Q: The target is a type II toxin-antitoxin system RelE/ParE family toxin from Hyphomicrobiales, with this sequence: MIQRLAVVLSEGAIADLDSIVTHILDRGGSESVANSFVDRIKVRCGNIGNAPRGGRMRNDIVPGLRTVPFEHSAVIAYIVDDNFVHIVNIFYGGRDYETLMRDGGSSEAS

The starting binder is a nanobody: EVQLVESGGGLVQPGGSLRLSCAASGFSFDDMDQIGWVRRAPGKGEELVAYDNQWLDSTDYADSVKGRFTISADISKNTAYLQMNSLRVEDTAVYYCAKNTNTPFISTFHWGQGTLVTVSS

Folding the sequences together gives this model.
Amino acid sequence: MIQRLAVVLSEGAIADLDSIVTHILDRGGSESVANSFVDRIKVRCGNIGNAPRGGRMRNDIVPGLRTVPFEHSAVIAYIVDDNFVHIVNIFYGGRDYETLMRDGGSSEAS
Amino acid sequence: EVQLVESGGGLVQPGGSLRLSCAASGFSFDDMDQIGWVRRAPGKGEELVAYDNQWLDSTDYADSVKGRFTISADISKNTAYLQMNSLRVEDTAVYYCAKNTNTPFISTFHWGQGTLVTVSS
């Protein structure tokens, strides 16, 4: 039996959701399309809690990191501890997230 | 600034009920969608008791309290609650309201000073 863990979003993941909306709108998408996509990402994030160890392990990038793809257009990056799935980032648009995370946030405060 | 003040703790017999309150200031629950309850029992570490994530529309409970405890909120009073029913001696702990104090990479938590719940005959 797989034990569910509560899912928490980091400030970075929350900011990523806002950036995804902005990106879709900037490329001519509608608010309806942007909101629908973000809503589906949120559902996927919640479902990670049902199978926390089901994502691909990426210890090669950051110790403890796991990833799941979403609709061929996004990657949800997360880590797992005793109580939580921590959604660290949500990368959209085929970004080279591996390089971004490997650099340890050289363009970010963390 | 974010402040969380817990109340409603006390002494109760096994099988009894208590409702804990968490009054928030410095933010609105409309803007706060990741809040929960953590307890620390004597000689034990922290245990997440209940967590409500409105970003994801999910509510989670520790297995030890499922069916007995319910997390809720009253937005008009900017207050979260933990309804605790069918209390057991092992529920004795200091209970803290916890808000996810996000950092860019890993979430941390802001929490108050706690409220003591003692379940004893």

Where do they meet?

A: The site centres on the target strand from A6 to L9, along with nearby F84, helix residues K42 and C45, and loop residue R4. All three nanobody CDRs and framework residue L48 take part. Numbering is sequential along each chain. Every structure and outcome here is a computational prediction, not a measurement.

Q: Each trial is compared with the reference, the best design so far. What does N100I in CDR3 do to the start?

A: It ranks far lower. N100 lies against target V8 and hydrogen-bonds to the backbone of target L9. An isoleucine side chain cannot make that bond, which may contribute, but the variant has no reliable pose to inspect.

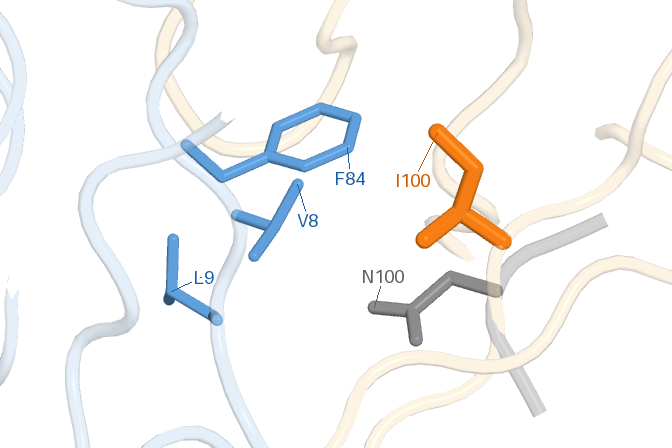
N100I beside target V8, L9 and F84, with the old side chain gray, the new one orange and target residues blue. These views use one predicted model apiece and draw its polar contacts as dashes; the description keeps to bonds found in a majority of the models.

Q: What about L56Y in CDR2 together with N102F in CDR3?

A: The pair underperforms badly in silico. L56 sits among target V7, L9, K42 and C45, while N102 rests against target E11. Tyrosine may crowd the space between strand and helix, but the pose is uncertain and neither mutation can be blamed alone.

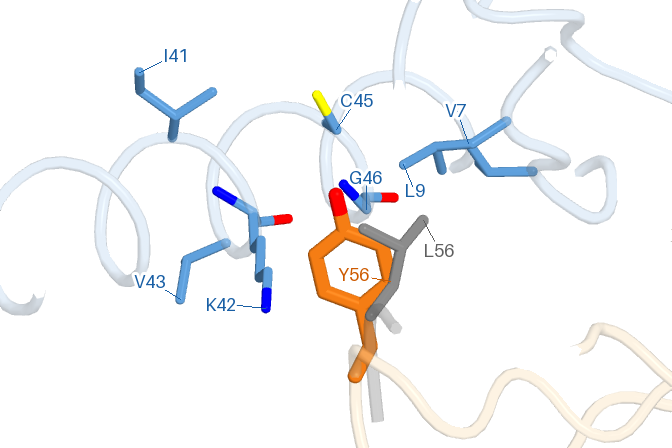
L56Y laid onto the reference pose, near target V7, L9, K42 and C45.

Q: And Q34I, in CDR1?

A: The modelled interaction gets much weaker. Q34 contacts target V8 and L9 and hydrogen-bonds to the L9 backbone. Isoleucine is shorter and has no amide, so it probably cannot serve that strand in the same way, though its placement is unresolved.

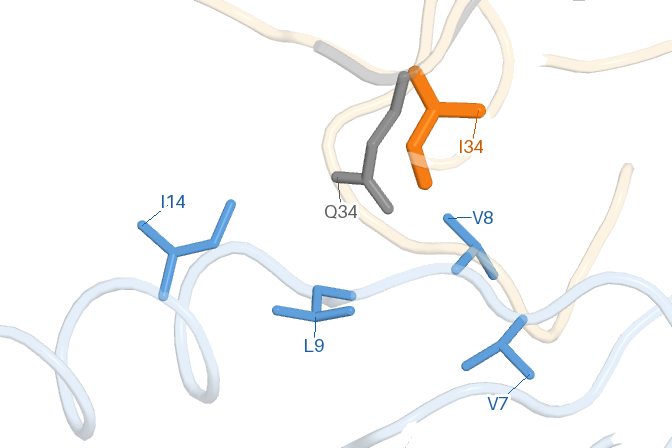
Q34I laid onto the reference pose, with target V7, V8, L9 and I14.

Q: How does N102Y fare?

A: It ranks lower. A small amide next to target E11 becomes a large ring, which may suit that charged neighbour less well. The prediction is too uncertain to show where the ring goes.

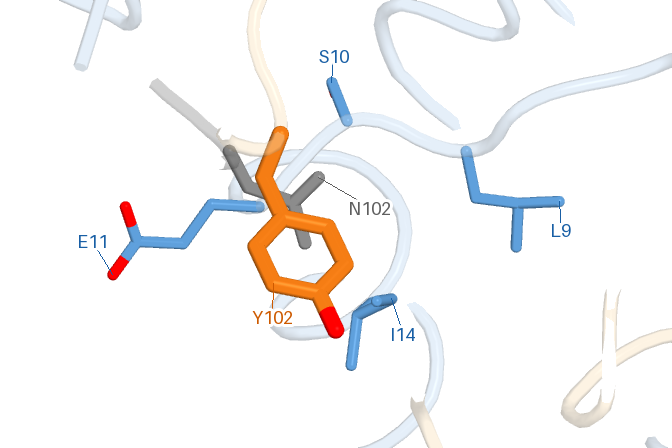
N102Y with target L9, S10, E11 and I14.

Q: What happens with F109W, in CDR3?

A: This variant ranks far below the reference. F109 meets target F84, ring against ring. Tryptophan keeps the aromatic character but may be too bulky here, and no dependable pose emerges.

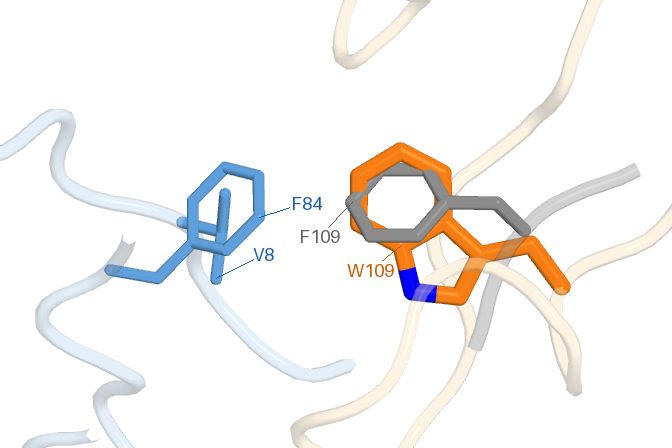
F109W with target V8 and F84.

Q: And F109M?

A: It outperforms the start by a wide margin in silico and becomes the reference. M109 keeps the contact with target F84. Set beside phenylalanine and tryptophan, it suggests that a slimmer, flexible hydrophobic side chain fits best.

Elsewhere in CDR3, T103 loses its backbone hydrogen bond with target E11, I106 leaves target I79, and S107 no longer rests on target V8. The contacts alone therefore do not explain the gain.

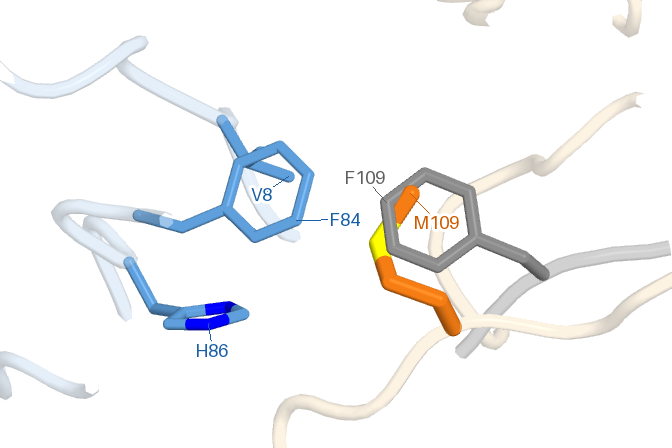
F109M with target V8, F84 and H86.

Q: With M109 carried forward, what does L56F do?

A: It makes the modelled interaction much weaker. Leucine fits among target V7, L9, K42 and C45, whereas the phenylalanine variant cannot be placed with confidence. Both side chains are hydrophobic, so size or shape probably matters too.

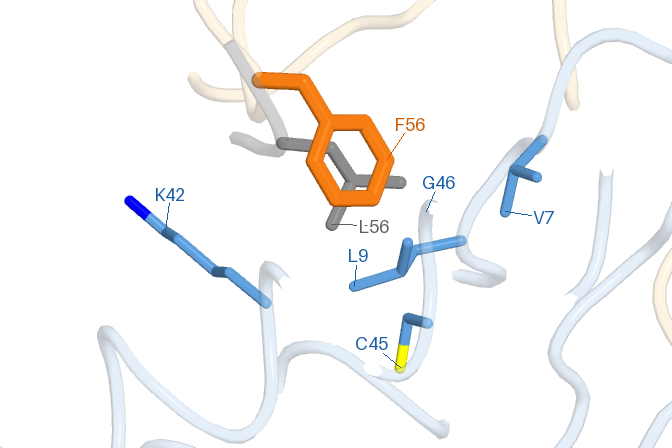
L56F with target V7, L9, K42, C45 and G46.

Q: What about T101Y, in CDR3?

A: It ranks much lower. Threonine and tyrosine both only graze target E11, so the contacts leave this drop unexplained.

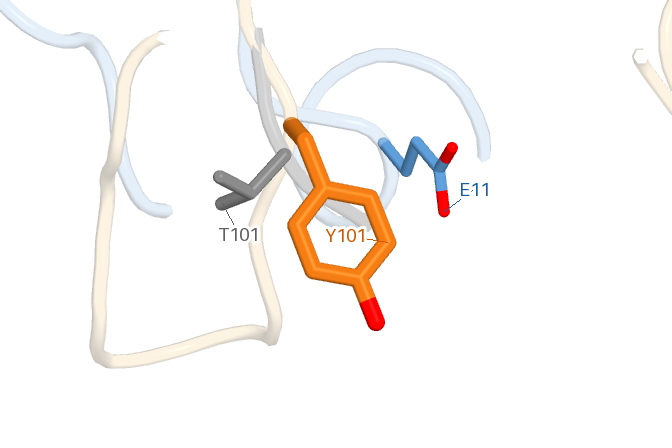
T101Y with target E11.

Q: And F105G, in the same loop?

A: This ranks higher and becomes the reference. Before the mutation, binder F105 lies against the target's own G104 and G105, near its C terminus. Afterwards, the binder's glycine makes a backbone hydrogen bond to target D81, perhaps because its flexibility lets the loop turn that way.

Binder N102 also gains a hydrogen bond to the target E11 backbone. Meanwhile, binder W55 loses contact with target L17, and binder N100 loses its bond to the target L9 backbone.

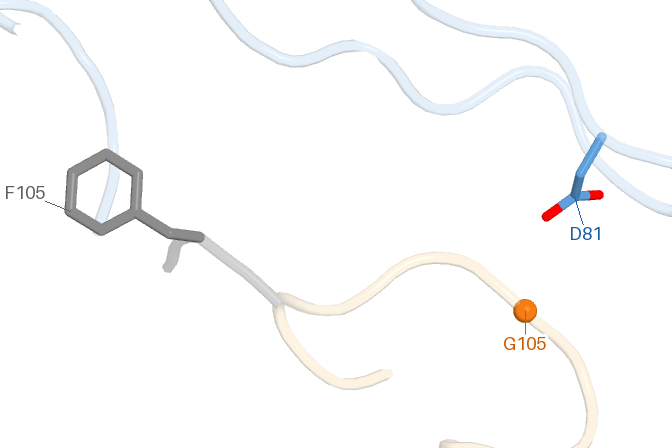
F105G near target D81, with the old binder laid onto the new pose.

Q: The reference now carries M109 and G105. How does Y51I in CDR2 compare?

A: It underperforms heavily in silico. The Y51 ring spans target A6, V8 and F84. Isoleucine probably cannot cover so broad a hydrophobic patch, although its own contacts remain uncertain.

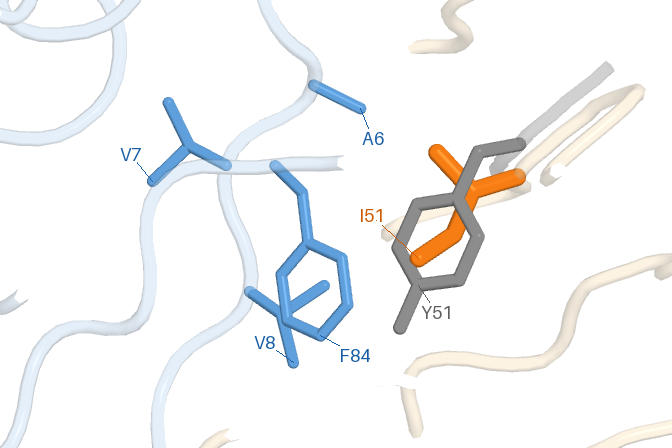
Y51I with target A6, V7, V8 and F84.

Q: What does L56D do?

A: The modelled interaction weakens sharply. Leucine's contacts with target V7, L9, K42 and C45 give way to an unreliable pose. Aspartate might seem a partner for that lysine, but burying a charge among otherwise nonpolar neighbours probably costs more than a salt bridge could return.

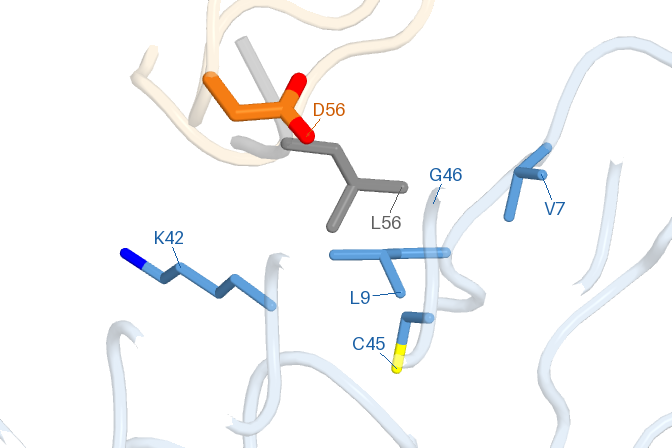
L56D laid onto the reference pose, with target V7, L9, K42 and C45.

Q: And S58Y, also in CDR2?

A: It ranks far lower. S58 only brushes target R4, and the variant finds no clear position on the target. A lightly engaged site may still lack room for a ring, though the contacts do not establish that.

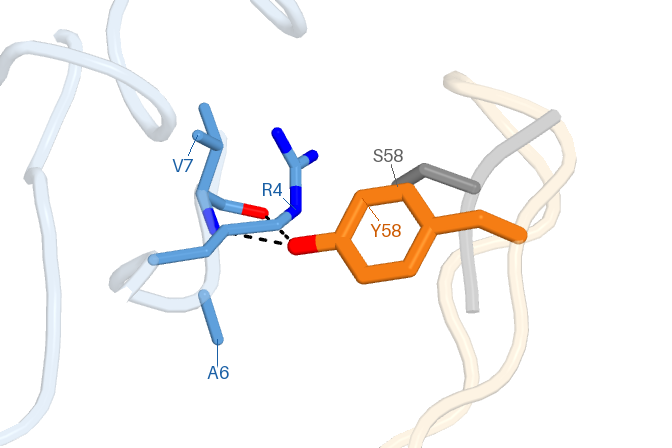
S58Y with target R4, A6 and V7.

Q: What about D52L and W55V together, in CDR2?

A: The pair outperforms the reference in silico, and both mutations are carried forward. Neither aspartate nor leucine at 52 keeps a steady contact with the target. W55 lies against target L9, I14 and K42, while V55 only skims L9 and K42. Binder N102 also loses its contact and hydrogen bonds with target E11.

These losses do not explain the improvement. CDR2 may settle more comfortably without the charge or the bulky ring, but the two effects cannot be separated.

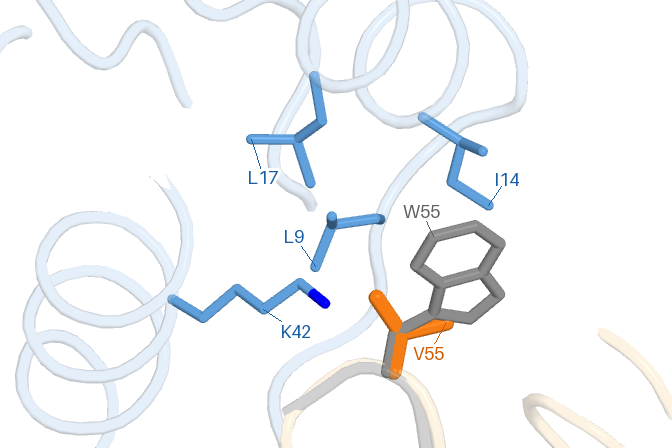
W55V with target L9, I14, L17 and K42.

Q: How does N100I fare on this new reference?

A: Again it ranks far lower. I100 keeps asparagine's contact with target V8 and adds target F84. Binder Y51 gains contact with target V7 and a hydrogen bond to its backbone, binder V55 reaches target I14, and binder L48 loses target N83.

N100 already lacks its bond to target L9 here, so losing that bond cannot explain both trials. Isoleucine's branched, nonpolar side chain may instead suit this part of CDR3 poorly.

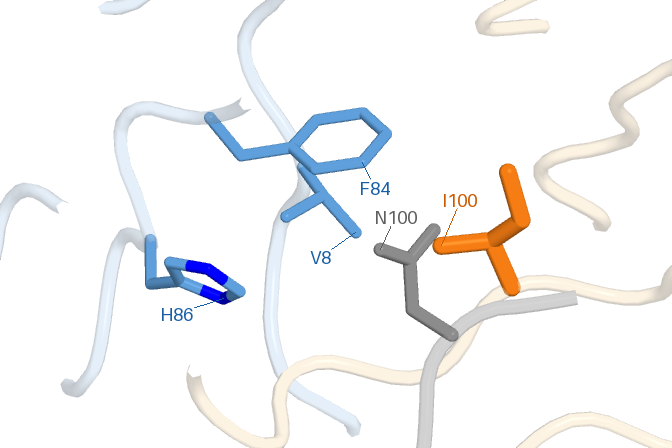
N100I with target V8, F84 and H86.

Q: What happens with P104D, in CDR3?

A: The modelled interaction gets far weaker. P104 rests against target I79 and H86, while aspartate holds no lasting contact. Binder G105 loses its hydrogen bond to target D81, although binder N102 picks up target S10. Proline probably provides both a nonpolar surface and a bend that positions the neighbouring glycine.

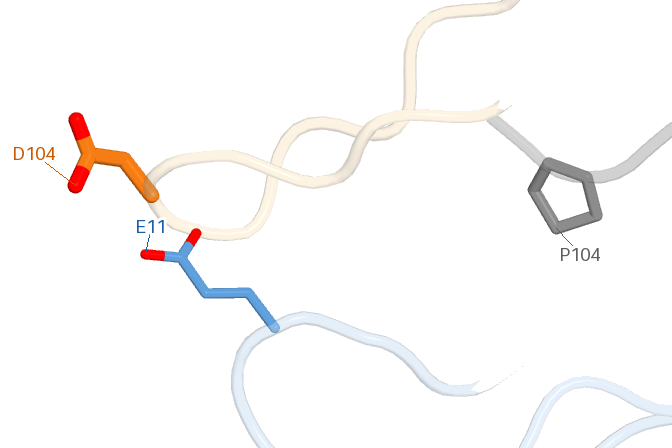
P104D with target E11, the old binder laid onto the new pose.

Q: And Q34Y, in CDR1?

A: It underperforms by a large margin in silico. Q34 still touches target V8 and L9 and bonds to the L9 backbone, while the variant's pose is doubtful. Tyrosine can form hydrogen bonds, yet it falls short as isoleucine does, suggesting that glutamine's particular reach and slender amide matter.

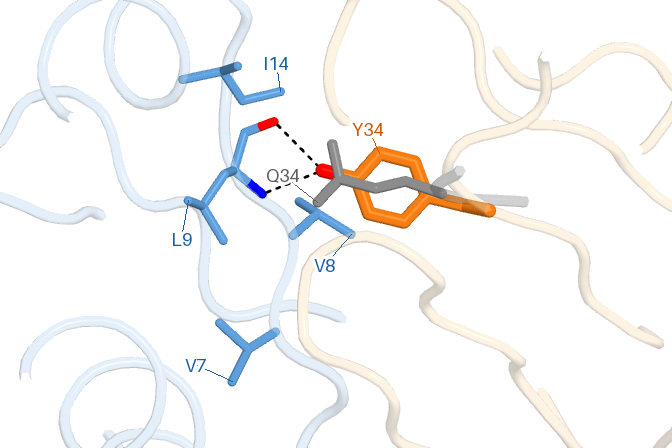
Q34Y with target V7, V8, L9 and I14.

Q: What about Y51L combined with L56D?

A: Together they rank far lower. They replace the ring covering target A6, V8 and F84 and the leucine among target V7, L9, K42 and C45, leaving no trustworthy pose. L56D alone causes a large drop on an earlier reference, so this trial says little about Y51L itself.

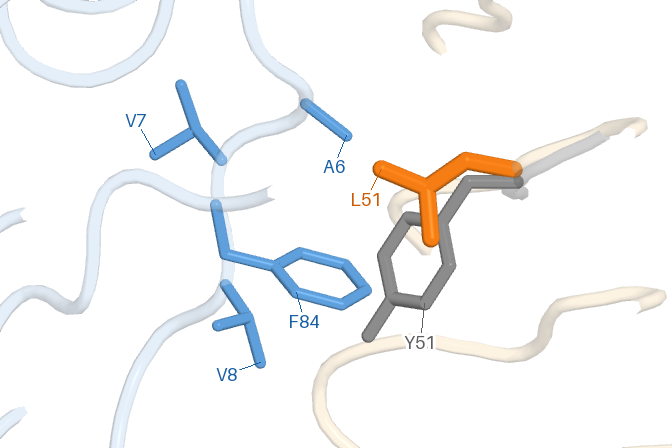
Y51L laid onto the reference pose, with target A6, V7, V8 and F84.

Q: And Y51A alone?

A: A much weaker modelled interaction results. Alanine's methyl group is unlikely to replace the ring across target A6, V8 and F84, and the binder's placement becomes unclear. As with isoleucine, lost coverage is a plausible cause.

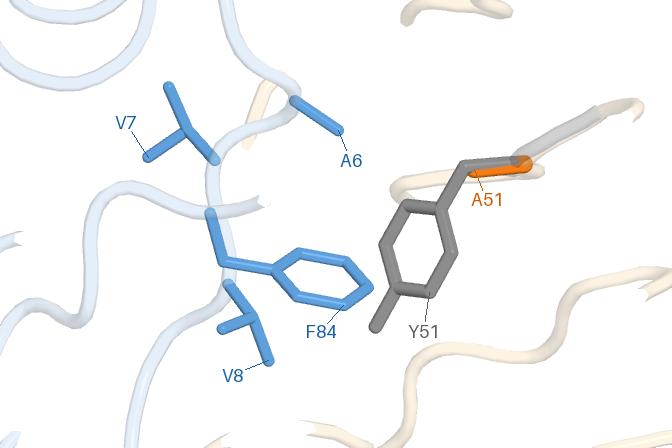
Y51A laid onto the reference pose, with target A6, V7, V8 and F84.

Q: Which design ranks highest overall?

A: The one carrying D52L, W55V, F105G and F109M. It ranks far above the start and has a confidently predicted interface. Its sequence is: EVQLVESGGGLVQPGGSLRLSCAASGFSFDDMDQIGWVRRAPGKGEELVAYLNQVLDSTDYADSVKGRFTISADISKNTAYLQMNSLRVEDTAVYYCAKNTNTPGISTMHWGQGTLVTVSS

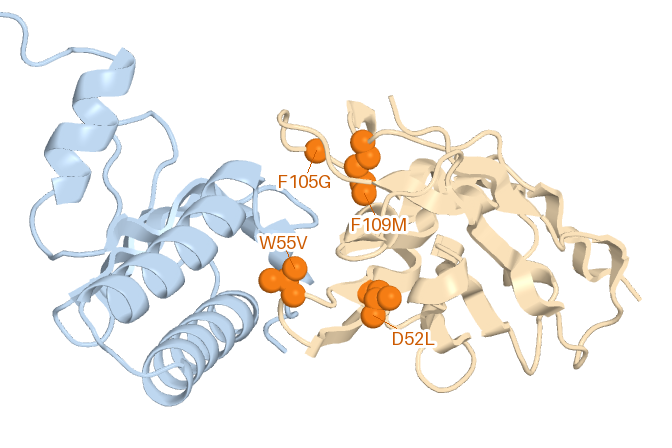
The whole final complex, with the target pale blue, the binder pale orange and the side chains that differ from the start as orange spheres.

Q: What does this target want from a binder?

A: The predictions favor close hydrophobic fit around the target's A6 to L9 strand, with hydrogen bonds to its backbone. On the binder, that means a broad ring at 51, leucine at 56 between strand and helix, glutamine at 34 to reach the target L9 backbone, and a small amide at 100 beside target V8. In CDR3 they also favor flexible methionine at 109 against target F84, proline at 104 against target I79 and H86, and glycine at 105 bonding to target D81.

Binder N53 bonds to the target V7 backbone, binder D60 forms a salt bridge with target R4, and binder L48 meets target N83 and F84, though no trial tests these positions.

The predictions disfavor a ring or negative charge at 56, smaller aliphatic side chains at 51, isoleucine at 34 or 100, aspartate at 104, tryptophan at 109, and tyrosine at 34, 58, 101 or 102. Fit appears to count for more than added bulk or extra contacts.